# Reading a nanobody's interface with a Vibrio DUF3389 protein

The surface covered here lies mostly near the N-terminus of a DUF3389 domain-containing protein from Vibrio: several strands, a short loop, and one histidine from a helix. The binder is a nanobody, and each chain is numbered sequentially, without an antibody numbering scheme. All structures are computed, so every effect on binding is a prediction, not a measurement.

Target sequence: MVISFKSGKVIATLHEIVVKIDGDHCTTLHSQVDAITLIGKGANVITSNSSETKWSVKLDNEEQLKELSAHIGIHIQ

Starting nanobody: QVQLVQSGGGLVQAGGSLRLSCAASVRLSDILLTGWYRQAPGKQRELVADIMNYGIPGYADSGKGRFTISRDNAKNTVYLQMNRLKPEDTAVYYCHAISEYDLDDQAWGQGTQVTVSS

Co-folded model of the target and the binder:
């Protein structure tokens, strides 16, 4: 699936997530789904925590987080 | 615009196998993400399997260990191999694609009926 938010796009499969951040430098973040945590309660954050990399991205709203959660099967905390 | 044409499917007895095909109007290298969805009568369309270009396949629990998504770049075709089919797998199956160059450009195949008799 693709989720468009103010600063870019989240591209998700059942196995992996790519976040593309708009801007002159075109930042791209990658994670396997098994390293992802979704933080709700108003935060609306995707976090990745693996042995190689750690990153987080804030989405625009709860609806976007719910769509991602339903697609990749990760519970929102 | 990406166009997807499906083939395969049909009626099969439980325990049998089918391979669904999805031919793309563009090179598969121009497609970022492909997936297979299914919709049974009275149910919502559900994701079965997907894969990013040059990625590792992902599978939903409903087909994990029985279904395999694959790609043939020479034929511009994506496949769903379905083994050990159950009556619960009866649905219309749809292939889906998202363009590499325009992530808002999404395409759906026309749908293929799979019917698994007990």
């Amino acid at each position: 699936m693709v989720i468009s938010f103010k600063s870019g796009k989240v591209i998700a499969t059942l196995h992996e997530i790519v976040v593309k951040i708009d801007g002159d430098h075109c930042t791209t973040l990658h994670s396997q789904v098994d390293a992802i945590t979704l933080i709700g309660k108003g935060a609306n954050v995707i976090t990745s925590n693996s042995s190689e990399t750690k990153w987080s991205v804030k989405l625009d709203n709860e609806e976007q987080l719910k769509e991602l959660s339903a697609h990749i099967g990760i519970h929102i905390q | 615009q990406v166009q997807l044409v499906q083939s395969g499917g049909g009626l099969v007895q439980a325990g049998g196998s089918l391979r669904l095909s999805c031919a793309a109007s563009v090179r598969l290298s121009d497609i970022l993400l492909t997936g297979w969805y299914r919709q049974a009568p009275g149910k919502q369309r559900e994701l079965v399997a997907d894969i990013m270009n040059y990625g590792i396949p992902g599978y939903a629990d409903s087909g994990k260990g029985r279904f395999t998504i694959s790609r043939d770049n020479a034929k511009n075709t994506v496949y769903l191999q379905m083994n050990r089919l159950k009556p619960e797998d009866t649905a219309v199956y749809y292939c889906h694609a998202i363009s590499e160059y325009d992530l808002d450009d999404q395409a759906w195949g026309q749908g293929t009926q799979v019917t698994v008799s007990s």

The nanobody's CDR1 rests on target I11 and T13, CDR2 runs along I11 through V18, and CDR3 meets M1, V2, K9 and I11. Framework L47 lies against target L14 and H71. Each candidate carries one nanobody mutation and is compared with the current lead, initially this starting design.

## 1. D50->T

D50, in CDR2, sits against target T13 and L14 and hydrogen-bonds to the L14 backbone. Does D50->T compromise binding?

Yes, the predicted loss is large, and no reliable pose emerges. Threonine's short, branched side chain probably cannot reproduce that backbone bond.

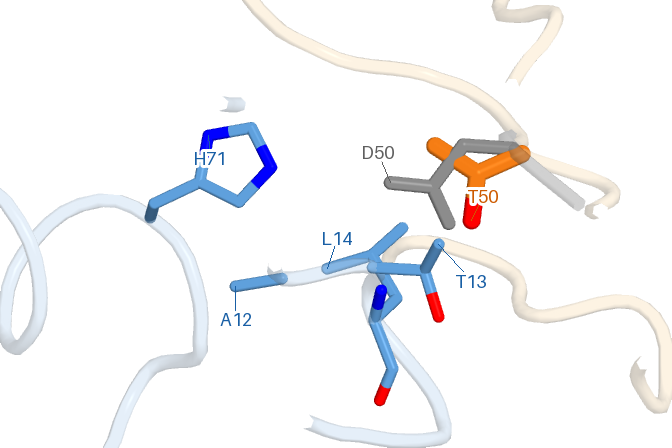
D50->T overlaid on the earlier pose near target T13, L14 and H71, with the old side chain gray, the new one orange and target residues blue. Dashes in these pictures mark polar contacts in a single prediction; the text follows the consensus of the predictions, so the two can differ.

## 2. I98->D

I98, in CDR3, contacts target M1 and V2. True or false: with I98->D, the binder no longer binds as well as the current lead.

True, it is predicted to bind less well. D98 keeps only V2. Binder L33 shifts from T13 to M1, and binder E100 gains a salt bridge to target K20, but these apparently cannot offset a charge placed against nonpolar side chains.

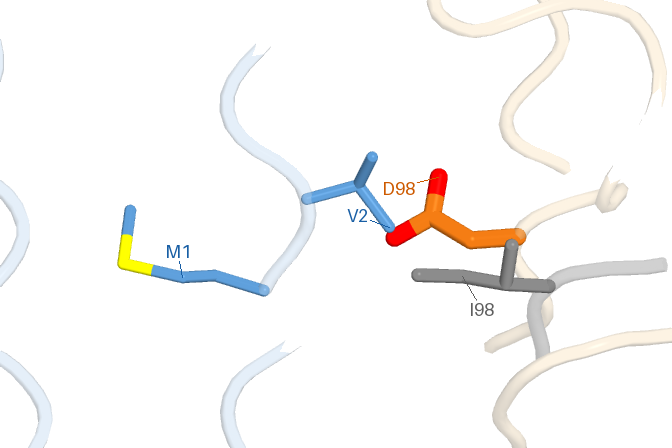
I98->D beside target M1 and V2.

## 3. G58->V

G58, in CDR2, only grazes target L14 and H15. With G58->V, would the binder hold on more firmly?

No, far less firmly in the prediction, which finds no convincing pose. The target's loop may pass too close to leave room for a side chain.

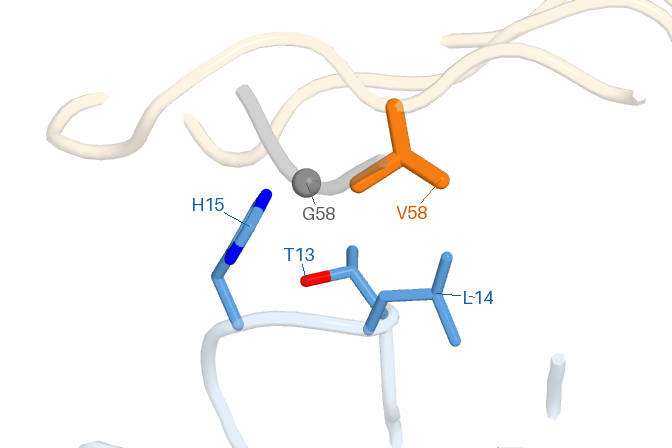
G58->V beside target T13, L14 and H15.

## 4. G55->R

G55, also in CDR2, just brushes target E16. What's the likely effect of G55->R?

A predicted gain in binding, and this candidate becomes the current lead. R55 lies against E16, forms a salt bridge with it and hydrogen-bonds to target H30. Meanwhile binder L33 trades T13 for M1 and I11, and binder M52 loses A12 and I17. The new charge pair is the likeliest source of the gain.

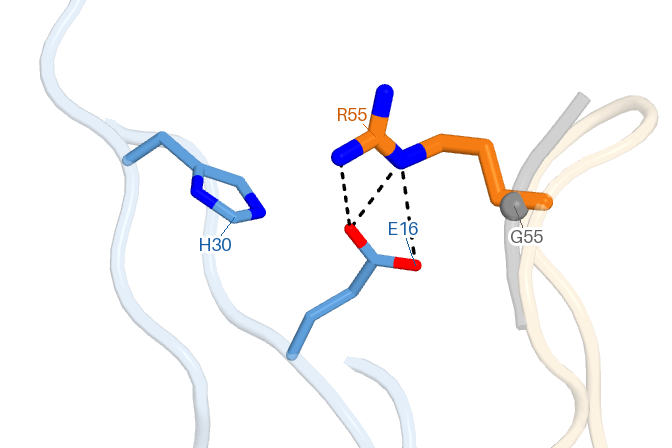
G55->R beside target E16 and H30.

## 5. I56->K

Next door, I56 leans on target H15. How would I56->K change the binder's engagement with the target?

Predicted engagement is about the same, and the current lead keeps isoleucine. K56 still touches H15, so lysine's hydrocarbon stem can probably stand in for the old side chain.

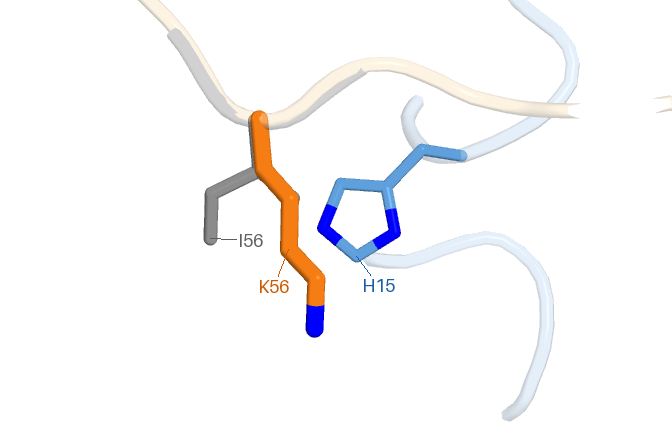
I56->K beside target H15.

## 6. G58->D

Return to G58 and its light touch on target L14 and H15. Would the G58->D candidate bind better or worse than the current lead?

Much worse, by prediction, with no dependable pose. A polar side chain fares like valine, which points to limited space or a need for glycine's flexible backbone.

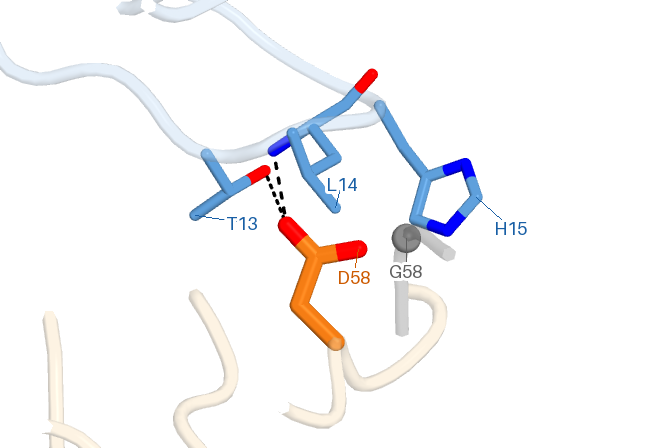
G58->D beside target T13, L14 and H15.

## 7. D50->Q

In the current lead, D50 keeps its contacts with target T13 and L14 and also hydrogen-bonds to H71. Does D50->Q compromise binding?

Yes, severely in the model, which cannot place the binder with confidence. Glutamine can form hydrogen bonds, but it is uncharged and one carbon longer, and may overshoot these partners.

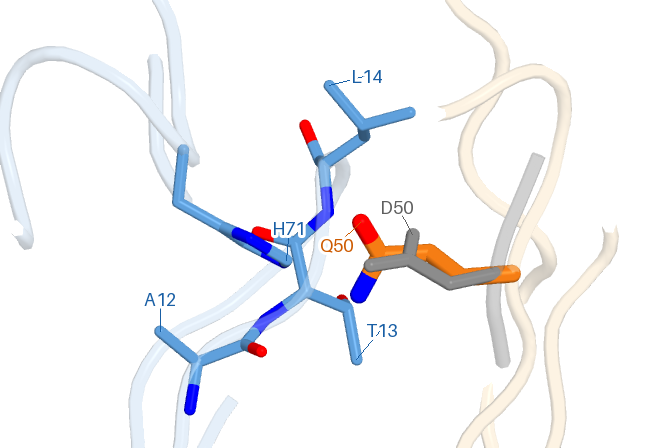
D50->Q overlaid on the earlier pose near target T13, L14 and H71.

## 8. L103->G

L103, in CDR3, now rests on target V2 and K9. True or false: with L103->G, the binder falls short of the current lead.

True, it is predicted to bind far less well. G103 loses V2 and scarcely reaches K9. Removing the side chain probably uncovers this patch and may loosen CDR3.

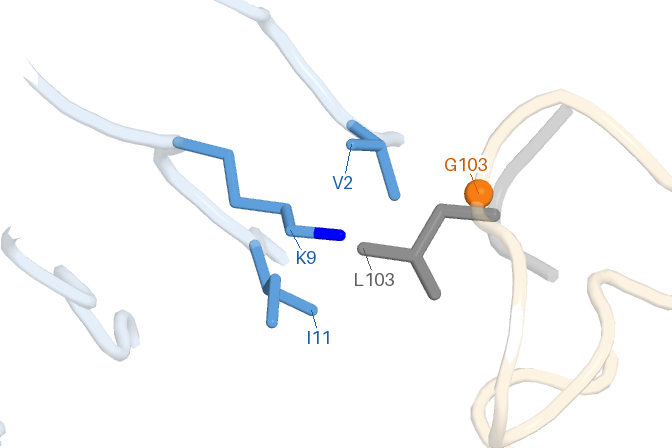
L103->G beside target V2, K9 and I11.

## 9. I51->N

I51, in CDR2, makes only glancing contact with target T13. With I51->N, would the binder hold on more firmly?

No, it is expected to hold about as firmly as before, and the current lead stands. N51 is just as marginal at T13, suggesting that the target gains little from this side chain.

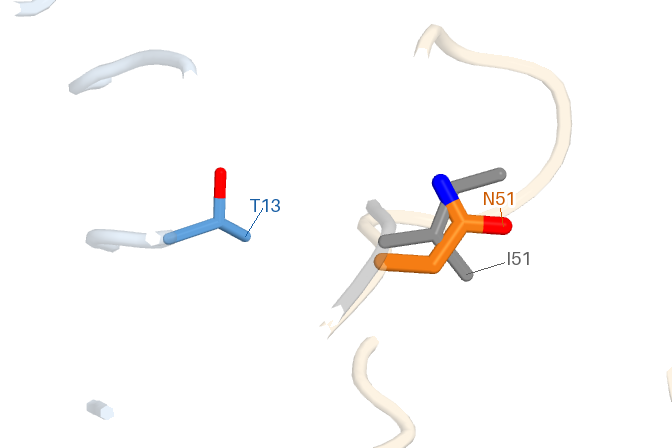
I51->N beside target T13.

## 10. G58->R

G58 still skims target L14 and H15, close to the acidic E16. What's the likely effect of G58->R?

A large predicted loss, with no trustworthy pose. Nonpolar, negative and positive side chains have all fared alike here, so the problem is probably having a side chain at all.

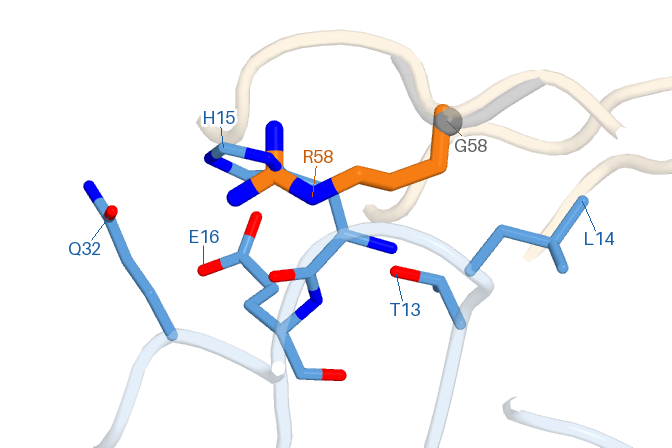
G58->R overlaid on the earlier pose near target L14, H15, E16 and Q32.

## 11. L103->Y

Consider L103 again, lying on target V2 and K9. How would L103->Y change the binder's engagement?

It strengthens predicted engagement, and this candidate, which retains R55, becomes the current lead. Y103 keeps both contacts, adds target I11 and hydrogen-bonds to K20. The ring probably covers more nonpolar surface while its hydroxyl finds a polar partner, consistent with the loss seen for glycine.

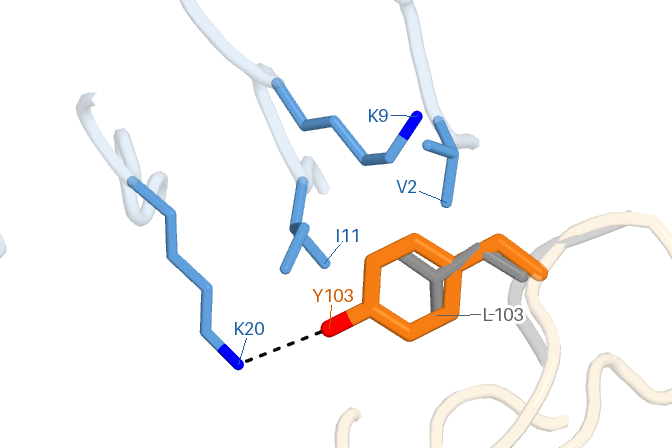
L103->Y beside target V2, K9, I11 and K20.

## 12. I51->D

I51 remains at the fringe of target T13. Would the I51->D candidate bind better or worse than the current lead?

Far worse, according to the prediction. D51 still grazes T13 and binder M52 gains a contact with E16, so the contacts do not explain the loss. Since similarly sized asparagine was tolerated, the charge may be at fault, perhaps by unsettling the nanobody's own fold.

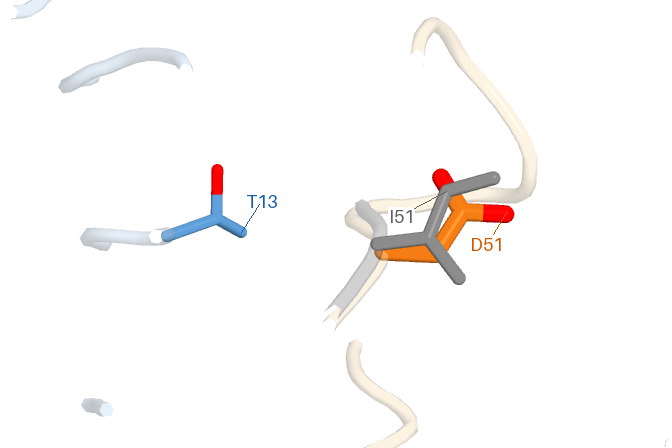
I51->D beside target T13.

## 13. I51->P

Stay with I51 and its faint contact with target T13. Does I51->P compromise binding?

Yes, predicted binding drops sharply, and the pose is uncertain. Proline restricts the backbone and lacks an amide hydrogen, so it could distort the segment carrying binder D50 and M52.

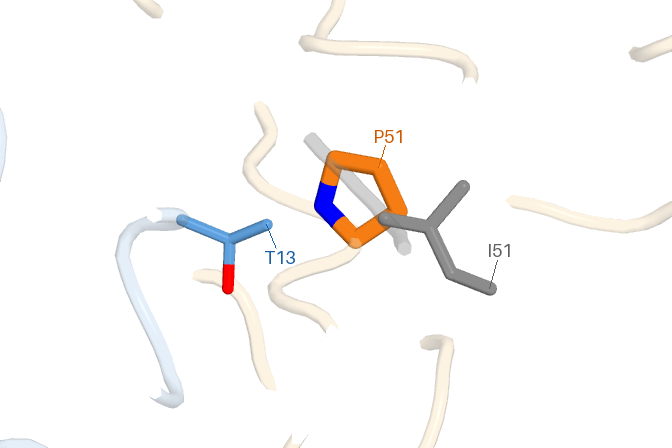
I51->P overlaid on the earlier pose near target T13.

## 14. M52->G

M52, in CDR2, spans target I11, T13 and V18. True or false: with M52->G, the binder no longer matches the current lead.

True, its predicted binding is much weaker, and no credible pose appears. Glycine presumably leaves a gap where methionine's flexible chain fitted a largely nonpolar patch.

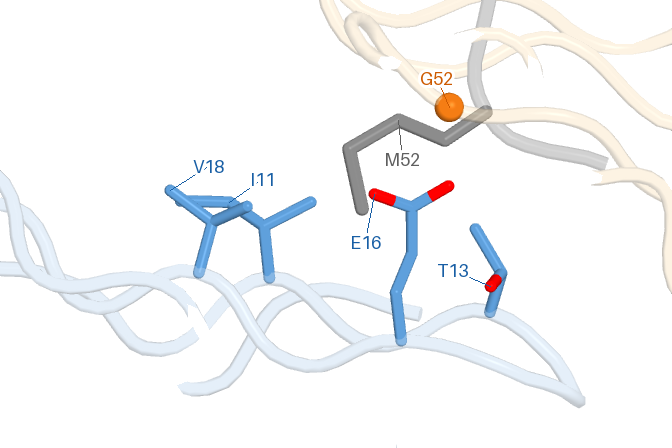
M52->G beside target I11, T13, E16 and V18.

## 15. L32->W

L32, in CDR1, sits on target I11. With L32->W, would the binder hold on more firmly?

No, much less firmly in the model. W32 keeps I11 and reaches K20, and binder I98 picks up V2, but binder L33 loses I11. The bulky ring may crowd its neighbors, including Y103, which also meets I11 and K20. The contacts alone do not account for so large a loss.

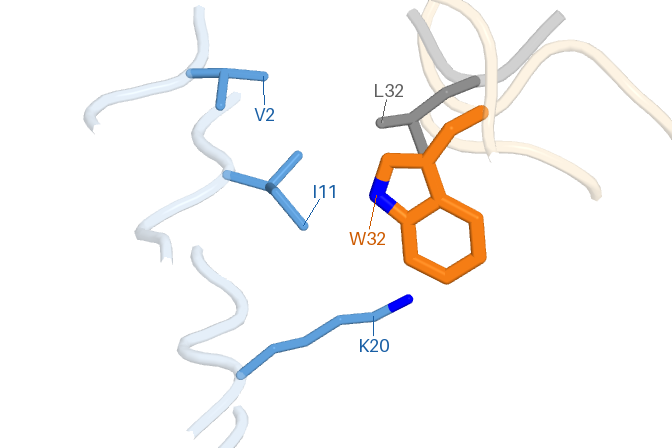
L32->W beside target V2, I11 and K20.

## 16. D50->L

D50 rests on target T13 and L14, hydrogen-bonding to the L14 backbone and H71. What's the likely effect of D50->L?

A steep predicted loss, without a reliable pose. Leucine roughly matches aspartate's shape but cannot make either bond, suggesting that shape alone is not enough.

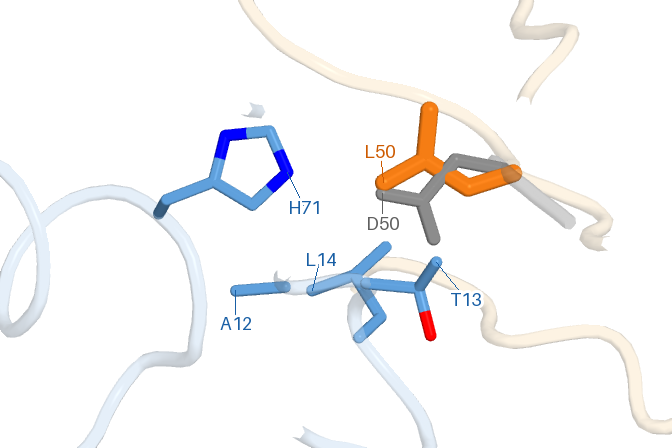
D50->L overlaid on the earlier pose near target T13, L14 and H71.

## 17. D50->N

Take the same aspartate, with its bonds to the target's L14 backbone and H71. How would D50->N change engagement?

It weakens predicted engagement, though less drastically than the earlier mutations here. N50 preserves the packing and both hydrogen bonds. Its geometry evidently fits, but a neutral amide probably makes those bonds weaker than a charged carboxylate does.

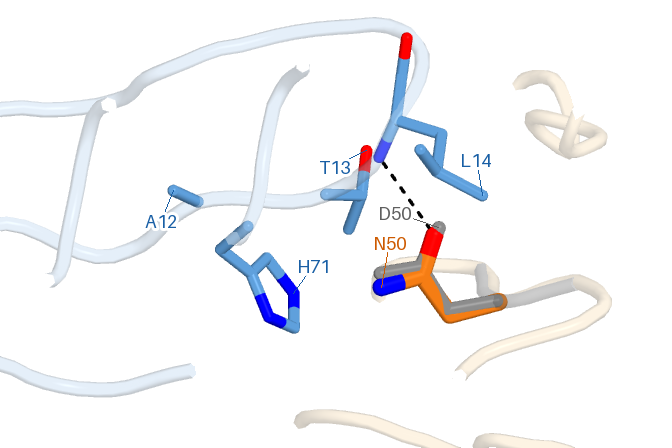
D50->N beside target T13, L14 and H71.

## 18. D50->W

D50 sits amid target T13, L14 and H71. Would the D50->W candidate bind better or worse than the current lead?

Far worse, as computed, with no convincing pose. Tryptophan is probably too large for the site, and it cannot accept hydrogen bonds as aspartate does.

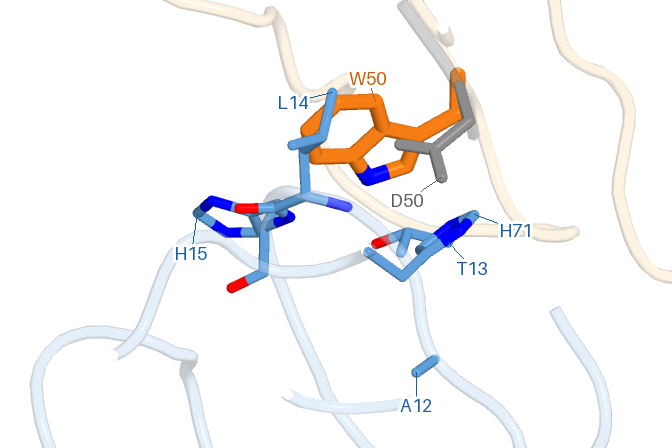
D50->W overlaid on the earlier pose near target T13, L14, H15 and H71.

## 19. R55->K

In the current lead, R55 lies against target E16 and forms a salt bridge with it. Does R55->K compromise binding?

Yes, predicted binding falls. K55 keeps both interactions, so the contacts leave the difference unexplained. Arginine's broad guanidinium group may pair with the carboxylate better than lysine's single amine.

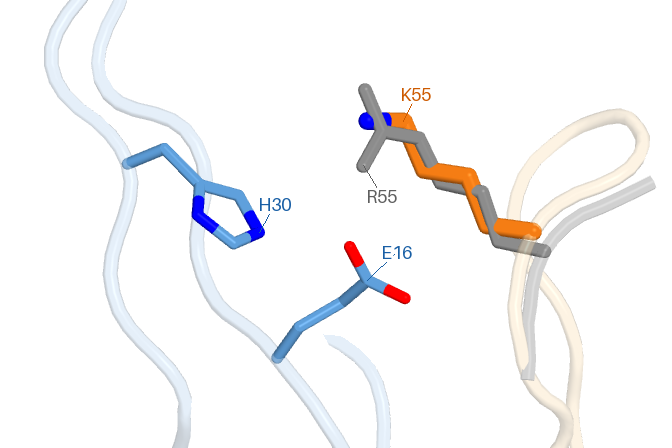
R55->K beside target E16 and H30.

## What this target wants from a binder

The best design carries G55->R and L103->Y. It is predicted to bind far better than the starting nanobody, although its modeled interface is only moderately confident.

Final nanobody: QVQLVQSGGGLVQAGGSLRLSCAASVRLSDILLTGWYRQAPGKQRELVADIMNYRIPGYADSGKGRFTISRDNAKNTVYLQMNRLKPEDTAVYYCHAISEYDYDDQAWGQGTQVTVSS

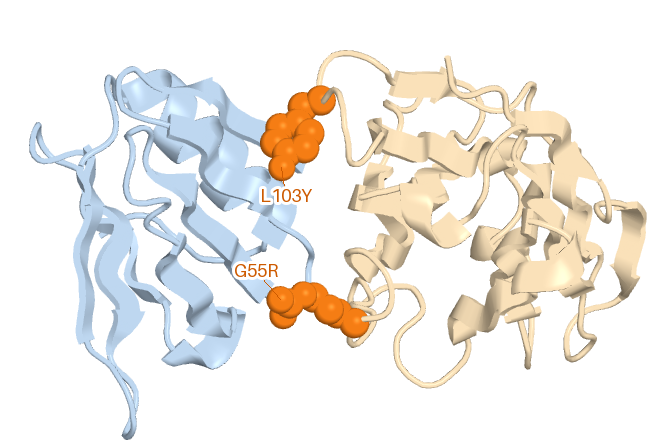
The final complex, with the target pale blue, the binder pale orange and the side chains that differ from the start as orange spheres.

At the target's loop, the predictions favor aspartate at binder position 50, bonded to the L14 backbone and H71, with glycine kept at 58. Nearby, binder L47 covers L14 and H71, and position 56 accepts isoleucine or lysine against H15. Opposite target E16, they favor arginine at 55 over glycine or lysine.

On the strands, they favor well-fitted nonpolar bulk: methionine at 52 across target I11, T13 and V18, and tyrosine at 103 over V2, K9 and I11, with its hydroxyl reaching K20. Binder L32 and L33 complete the cover on I11, and L33 also meets M1.

The predictions argue against replacing D50 or G58, stripping 52 or 103 to glycine, enlarging 32 to tryptophan, or placing aspartate at 98. They also disfavor aspartate and proline at 51, even though that position hardly meets the target.